# Recognition of an NADPH-dependent FMN reductase-like protein by a minibinder

The target, an NADPH-dependent FMN reductase-like domain-containing protein: MKVCGIVGSPKKKGNVDLLVSKVLEGASSQGAETEKLYLNDMQIKPCQSCGKDPYPEYCRVDDDMKLIYAVLESFDSIVLGSPVYFDSVSAQTKLMIDRCNCVMPYLSRPDGTYEFERRIQKRKKGVFIAVAGLHQEFNTILTTVKGFFHWGNIELTETILYAHEGGLGCVREDKAVMNHAFEVGSAL

The starting 63-residue minibinder: MKLEDMDEFEAKSFVQKLEEALENPDSGLSPEERRAMRREIRKAIRMYGLPDGPFLSDDDDLN

Modelled complex:
């Protein structure tokens, strides 16, 4: 079993990174091979609205997004974490999400109607992790990521919503949340 | 995936995708293809009860 953690926070060893890592530790305790990607270290250009089907590729833009497509094609589980910035995901996370615009193209049919193609065929499980200040709401960020999970063929099995008023990495002191993250990973 | 096999979320994504194609001149759609897409959008809106947007009032692509 292969599990990929995707960290949308720019802060290594921050709360998002620690929670993603703990879910991966839980998966690894059950024999999973784990990998972790930091979106802030990746060169992912925004969607260019090309207007044409990129087939056989997922996108015409050749950059680090090719690593994300490979993960979506072949991994068994995805763990996505993001801070809540302006009620939604980080800019780095949104760049990745937007670059999935062509994984579900429309296709013409002989009778002049249209259908929708899902190009990512591997069914996966997923975990979403969002970290915010204590008075933040999580409904908009959940709406924002829904299409990524859906069209990435990722069944969202657990969501971890962590609200805090501490500093960088303060989640390491929250044993209940950290134990829950480990258990979520071990259940993948 | 045919329109009748979609759920509401999928149908909404489908409509959005067709609307993006109609708006983008780089899609290279013929007038006939544009009319077909508008018919598909109207069908999806009726079938799933989606909001009827101002985009469908563009008469240059009707017929």
């Amino acid at each position: 079993m292969k599990v990929c953690g995707i960290v949308g926070s720019p802060k290594k060893k921050g709360n998002v990174d620690l929670l993603v890592s703990k879910v991966l530790e839980g998966a690894s305790s059950q024999g999973a091979e784990t990998e972790k990607l930091y979106l802030n270290d990746m060169q992912i250009k925004p969607c260019q609205s090309c207007g044409k089907d990129p087939y056989p590729e997922y996108c015409r833009v050749d950059d680090d997004m090719k690593l994300i497509y490979a993960v979506l094609e072949s991994f068994d589980s995805i763990v996505l974490g993001s801070p809540v910035y302006f009620d939604s995901v980080s800019a780095q996370t949104k760049l990745m999400i937007d670059r999935c615009n062509c994984v579900m193209p429309y296709l013409s049919r002989p009778d002049g109607t249209y259908e929708f193609e899902r190009r990512i065929q591997k069914r996966k499980k997923g975990v979403f992790i969002a970290v915010a200040g204590l008075h933040q709401e999580f409904n908009t960020i959940l709406t924002t990521v829904k299409g990524f999970f859906h069209w990435g063929n990722i069944e969202l099995t657990e969501t971890i919503l962590y609200a805090h008023e501490g500093g960088l990495g303060c989640v390491r002191e929250d044993k209940a949340v950290m134990n829950h993250a480990f258990e979520v990973g071990s259940a993948l | 995936m045919k329109l009748e096999d979609m759920d509401e979320f999928e149908a909404k994504s489908f409509v959005q995708k067709l609307e993006e194609a109609l708006e983008n001149p780089d899609s290279g759609l013929s007038p006939e293809e544009r009319r077909a897409m508008r018919r598909e959008i109207r069908k999806a809106i009726r079938m799933y009860g989606l909001p009827d947007g101002p985009f469908l009032s563009d008469d240059d692509d009707l017929n």

The site on the target combined strand residues, including the aromatic Y106, Y114 and F116, with a helix bearing G147, H150 and W151. Nearby loops supplied N101, M104 and R118. The binder approached with its N-terminal loop and first two helices. Every structure and outcome here was computed rather than measured, so the effects on binding may be mistaken.

Each mutant was compared with the baseline, the best design up to that point. All substitutions were in the binder, and all residues numbered above 100 belong to the target.

## 1. D5->E, F9->W and E40->S

D5, in the N-terminal loop, had no lasting target contact. F9, in helix 1, lay against K146, G147 and H150. E40, in helix 2, rested on T113 and Y114 and hydrogen-bonded to the Y114 backbone.

The combination was computed to be unfavorable and was set aside. E5 stayed unengaged, W9 additionally reached W151, and S40 kept only the backbone bond. The binder's L18 and A36 met Y114, but its S13 lost hold of F116 and W151. Those losses may have outweighed the gains, though no single substitution could be blamed.

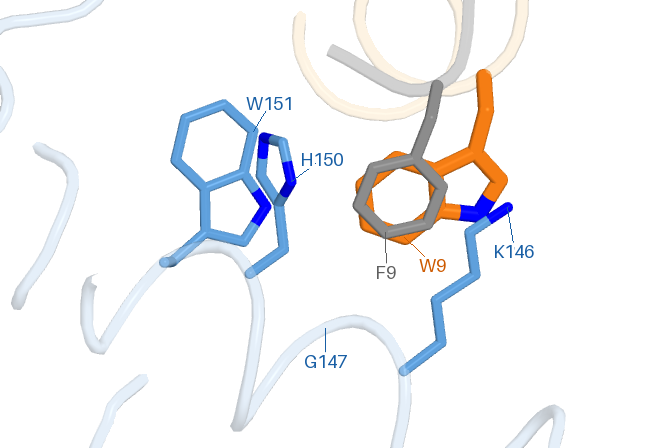
F9->W beside target K146, G147, H150 and W151, with the old side chain gray, the new one orange and target residues blue. Each close-up shows one of several predicted models, with close polar atoms joined by dashes; the text counts only contacts that most of the models share.

## 2. E10->D

E10, in helix 1, formed a salt bridge with R118, hydrogen-bonded to H150 and leaned on H150 and W151.

Shortening it left the modelled interaction about as strong, and the baseline stood. D10 gave up the salt bridge but hydrogen-bonded to both H150 and W151, while the binder's S13 lost its own bond to W151. The shorter carboxylate apparently traded one polar partner for another at little cost.

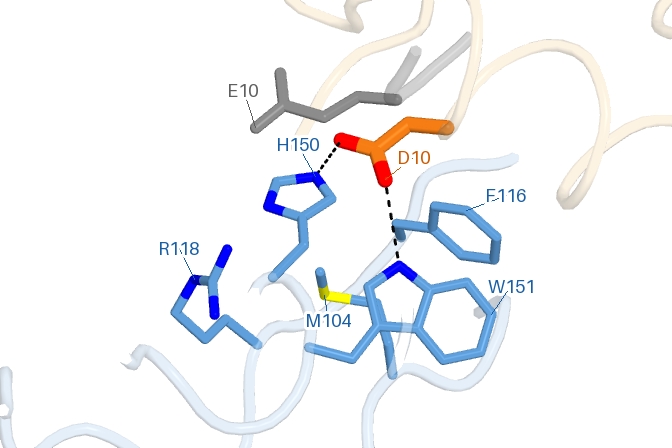
E10->D with target F116, R118, H150 and W151.

## 3. E10->D and K17->T

Glutamate 10, the partner of R118 and H150, was again shortened. K17, further along helix 1, had crossed F116 to hydrogen-bond with N101, including its backbone.

This mutant was expected to be a weaker binder and was dropped. D10 again bonded to H150 and W151, while T17 touched Y106 and F116 but not N101. Since E10->D alone had been neutral, the threonine was the likely cause, lacking lysine's reach and terminal amino group.

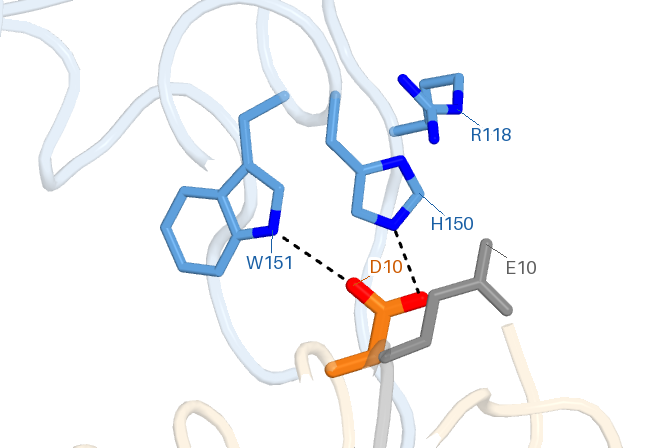
E10->D among target R118, H150 and W151.

## 4. S13->Q

S13, in helix 1, sat against F116 and W151 and hydrogen-bonded to the latter.

The substitution was computed to be neutral and was not adopted. Q13 touched F116 but lost W151 altogether. The contacts did not explain why that loss went unpenalized.

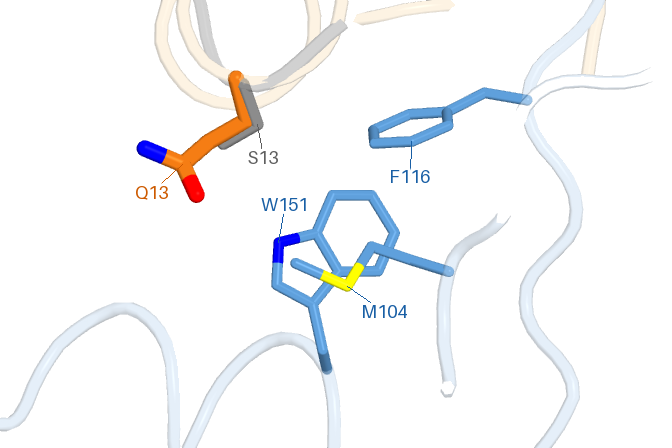
S13->Q near target M104, F116 and W151.

## 5. M1->Q, A21->K and D26->A

M1 lay on F116 and paired with it backbone to backbone. A21, in helix 1, touched Y106, and the loop residue D26 made a backbone hydrogen bond to the target's K52.

The modelled interaction became far weaker, with no dependable binding geometry, and the mutant was rejected. Glutamine may have covered F116 poorly, or lysine may have crowded Y106, but the three effects could not be separated.

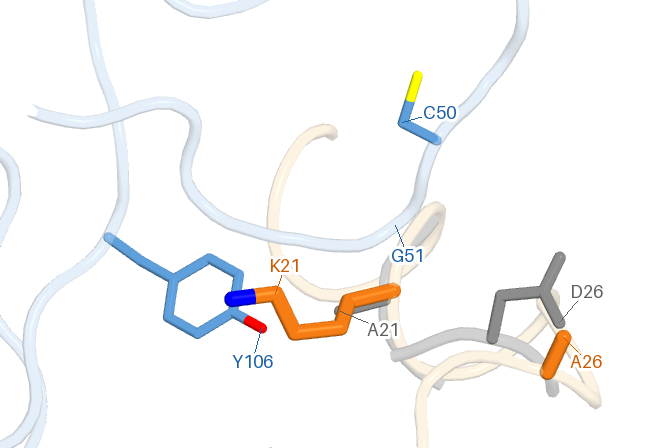
D26->A and A21->K laid onto the baseline's pose, near target C50, G51 and Y106.

## 6. E10->I and S27->Y

E10 was the acidic partner of R118 and H150, whereas S27, in a loop, only grazed the target's G51 and K52.

The pair was computed to be strongly unfavorable, and the baseline remained. The binder could not be placed reliably. Isoleucine cannot supply the hydrogen bonds that glutamate and aspartate made at position 10, a plausible cause, although the bulky tyrosine could also have interfered.

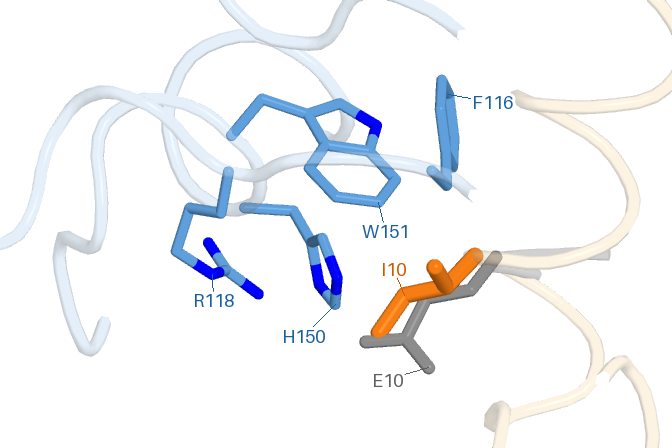
E10->I laid onto the baseline's pose, with target F116, R118, H150 and W151.

## 7. M6->G

M6, in the N-terminal loop, rested against the ring of F116.

With this change alone, a much weaker binder was expected, and it was discarded. No trustworthy complex emerged. Glycine probably both removed nonpolar cover from F116 and loosened the loop that carried M1.

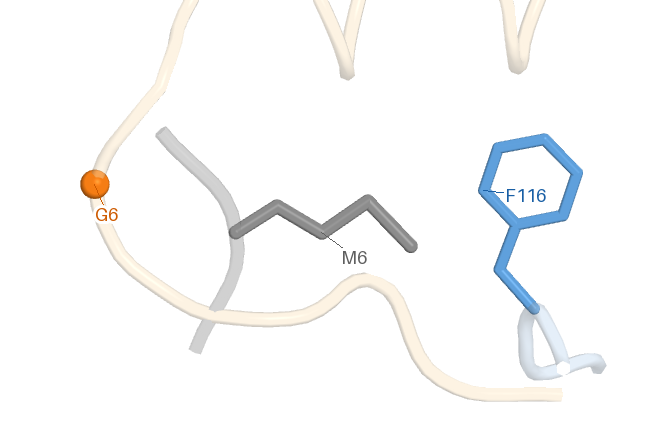
M6->G laid onto the baseline's pose beside target F116.

## 8. F14->W and A36->Y

F14, in helix 1, spanned the strand residues Y114, E115 and F116. A36, in helix 2, just brushed G112 and Y114.

Enlarging both made the modelled interaction much weaker, and neither was kept. The binder's placement became uncertain. Two larger rings next to Y114 may have overfilled the space, though either might have sufficed.

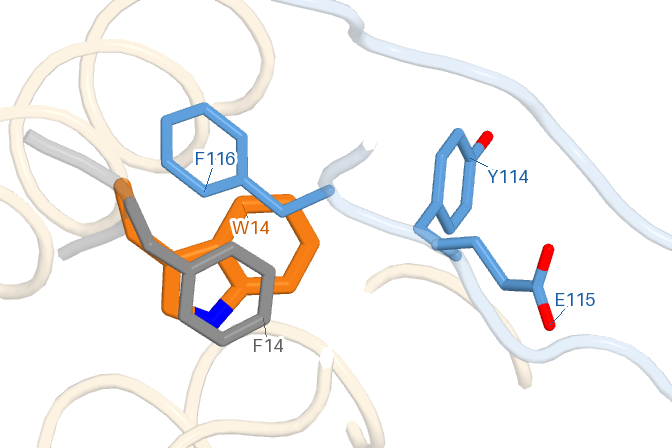
F14->W against target Y114, E115 and F116.

## 9. F14->L

The phenylalanine lying along Y114, E115 and F116 was this time replaced on its own.

Leucine was computed to be unfavorable, so F14 stayed. L14 reached only F116. The binder's L18 picked up Y114, but its M1 side chain left F116 and its E10 lost the R118 salt bridge. Hydrophobicity alone seemed insufficient here, with the broad, flat ring better suited to covering the strand.

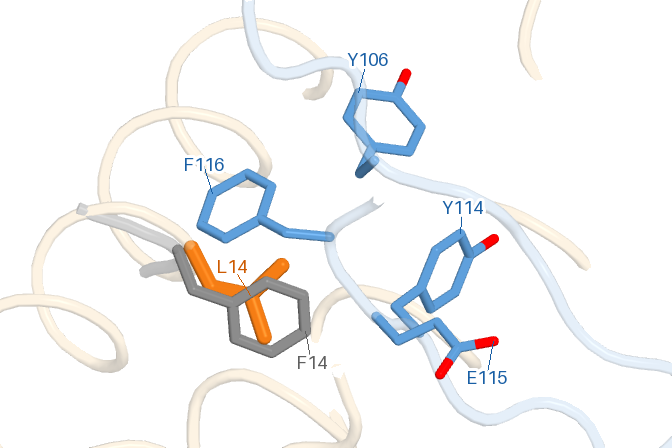
F14->L with target Y106, Y114, E115 and F116.

## 10. M1->W

M1 met F116 through both its side chain and a backbone hydrogen bond.

The tryptophan mutant was expected to bind far more weakly and was abandoned. It yielded no credible arrangement on the target. Because tryptophan could in principle form the same backbone bond, the result suggested a need for methionine's slender, flexible, nonpolar side chain.

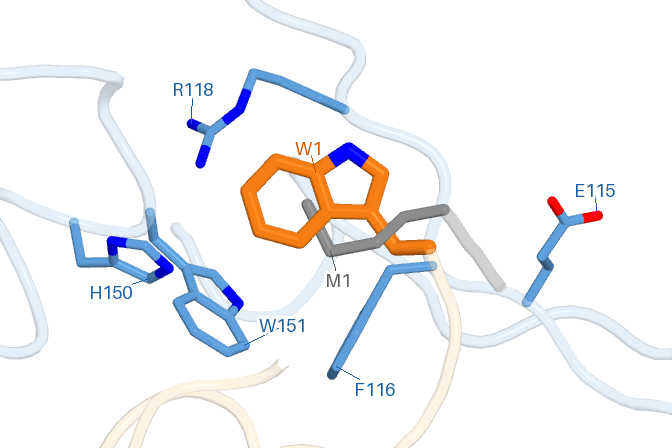
M1->W near target E115, F116, R118, H150 and W151.

## 11. D7->L, E20->A and E33->K

These acidic residues had only glancing contacts: D7, in the N-terminal loop, with H150; E20, in helix 1, with N101; and E33, in helix 2, with Y114.

Together the substitutions were computed to be highly unfavorable, and the baseline held. No well-defined complex was obtained. Such faint contacts did not explain the outcome, though the shift toward positive charge may have disturbed the binder's fold or its approach to the target.

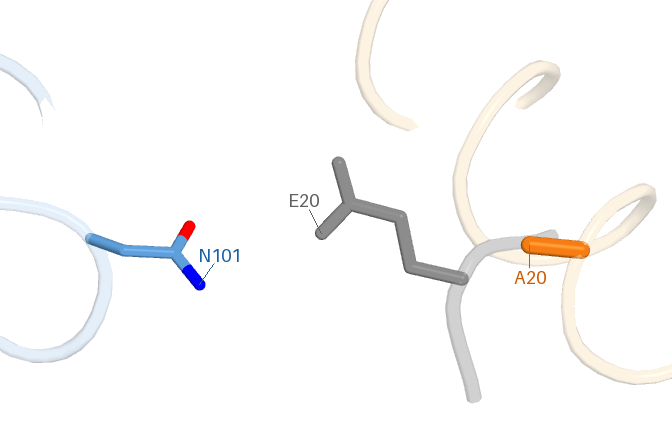
E20->A beside target N101.

## 12. F9->W and E10->D

Two neighbors in helix 1 changed together. F9 had lain on K146, G147 and H150, and E10 had linked R118 and H150.

The modelled interaction got stronger, and this mutant became the baseline. W9 covered G147, H150 and W151, while D10 hydrogen-bonded to H150 and W151. The binder's F14 and K17 gained Y106, and K17 also reached W151, although A21 left Y106 and S13 lost its hydrogen bond. Aspartate alone had been neutral, and tryptophan had appeared in an unfavorable combination, so the two may have cooperated in seating the helix against W151.

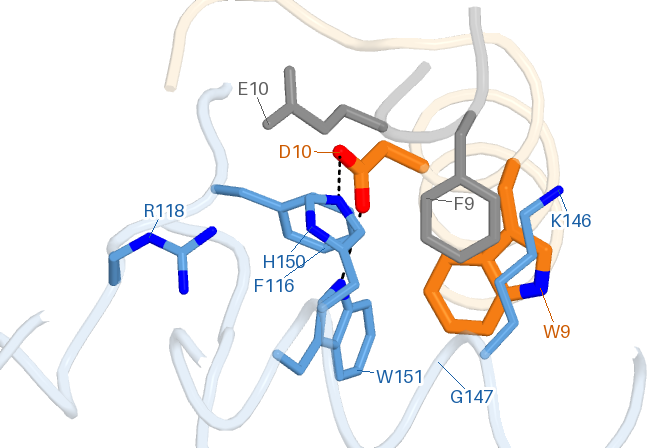
E10->D and F9->W with target F116, R118, K146, G147, H150 and W151.

## 13. S13->Q

In the new baseline, S13 touched only W151 and made no hydrogen bond to it.

Here glutamine was computed to be favorable, and it was carried forward. Q13 lay against both F116 and W151. In mutant 4 the same substitution had given up W151 and a hydrogen bond; now it presumably added packing with no such sacrifice. Its value evidently depended on its neighbors.

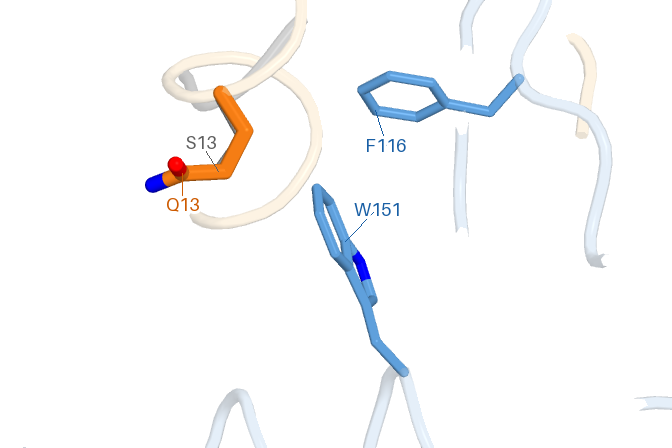
S13->Q with target F116 and W151.

## 14. W9->F

This substitution restored the original residue at position 9, where tryptophan covered G147, H150 and W151.

The mutant was expected to bind about equally well, and W9 was retained. F9 kept G147 and W151 but not H150, and the binder's F14 lost E115. With D10 and Q13 present, either ring seemed adequate over G147, where the absence of a side chain leaves room for a flat group.

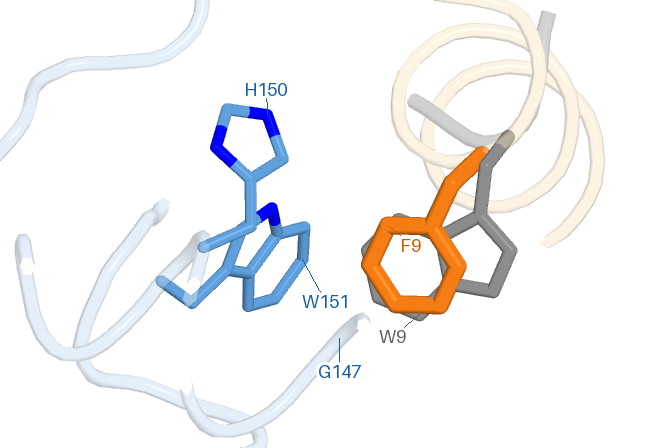
W9->F over target G147, H150 and W151.

## 15. A36->G, E40->S and K43->Q

All three positions lay in helix 2. A36 skimmed G112 and Y114, and K43 skimmed T113. E40 rested on T113 and Y114 and bonded to the Y114 backbone.

A stronger binder was expected, and all three substitutions entered the baseline. S40 preserved the backbone bond, while G36 and Q43 made only light contact. Elsewhere in the binder, R39 gained a hydrogen bond to the D111 backbone, L18 met Y114 and M1 reached M104. Smaller side chains may have let the helix settle against the strand. None could be credited alone, and E40->S had also been part of the unfavorable mutant 1.

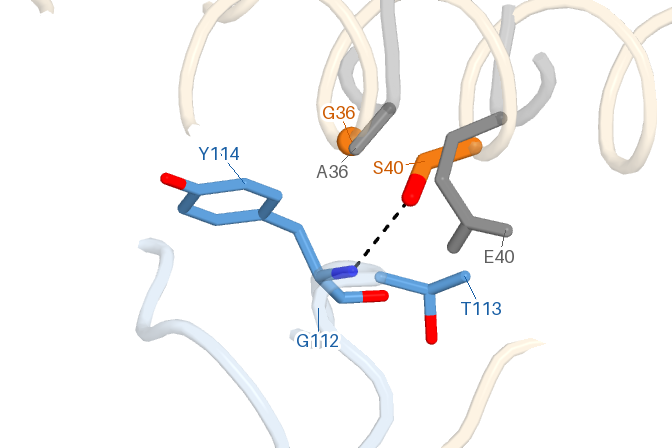
E40->S and A36->G along target G112, T113 and Y114.

## 16. S57->N, D59->E and L62->E

S57, in a loop, and D59 and L62, in helix 3, had no persistent contact with the target.

The modelled interaction was essentially unchanged, and the baseline was kept. The replacements were equally unengaged, consistent with this end of the binder lying outside the interface.

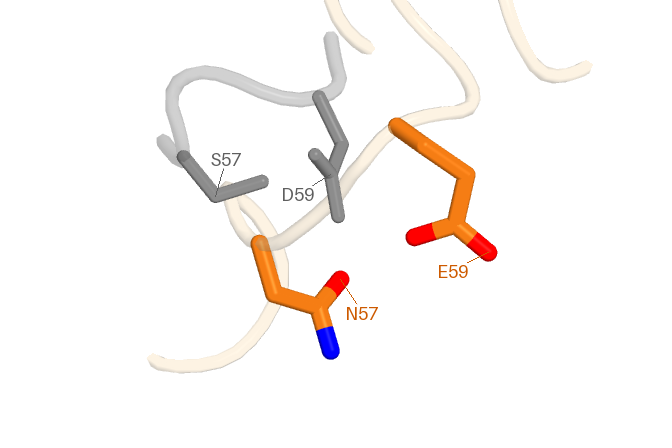
S57->N and D59->E, with no target residue close enough to be drawn.

## What the predictions favored

The best design was mutant 15, carrying F9->W, E10->D, S13->Q, A36->G, E40->S and K43->Q. It was expected to be a far stronger binder than the starting design, and its interface was predicted with confidence.

Its sequence: MKLEDMDEWDAKQFVQKLEEALENPDSGLSPEERRGMRRSIRQAIRMYGLPDGPFLSDDDDLN

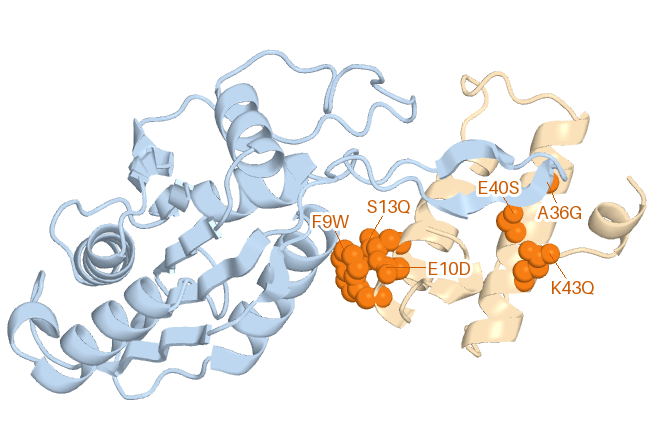
The whole final complex, with the target pale blue, the binder pale orange and side chains that differ from the start shown as orange spheres.

The predictions favored close nonpolar cover of the target's aromatic residues. F116 was served by methionines at binder positions 1 and 6 and phenylalanine at 14, while the binder's L18 and M37 covered Y106 and Y114. The target helix suited an aromatic ring at position 9 and a carboxylate at 10 that hydrogen-bonded to H150 and W151; the R118 salt bridge was dispensable. Alongside W9 and D10, glutamine at 13 spanned F116 and W151. Position 17 favored a long donor reaching N101, and helix 2 did best with G36, S40 and Q43 together, bonding to the target backbone through R39 and S40.

The clearest substitutions to avoid were tryptophan at 1, glycine at 6, leucine at 14 and threonine at 17. On evidence from combined changes only, the predictions also disfavored a nonpolar residue at 10, added bulk at 14 and 36, and stripping acidic residues from the rim of the interface.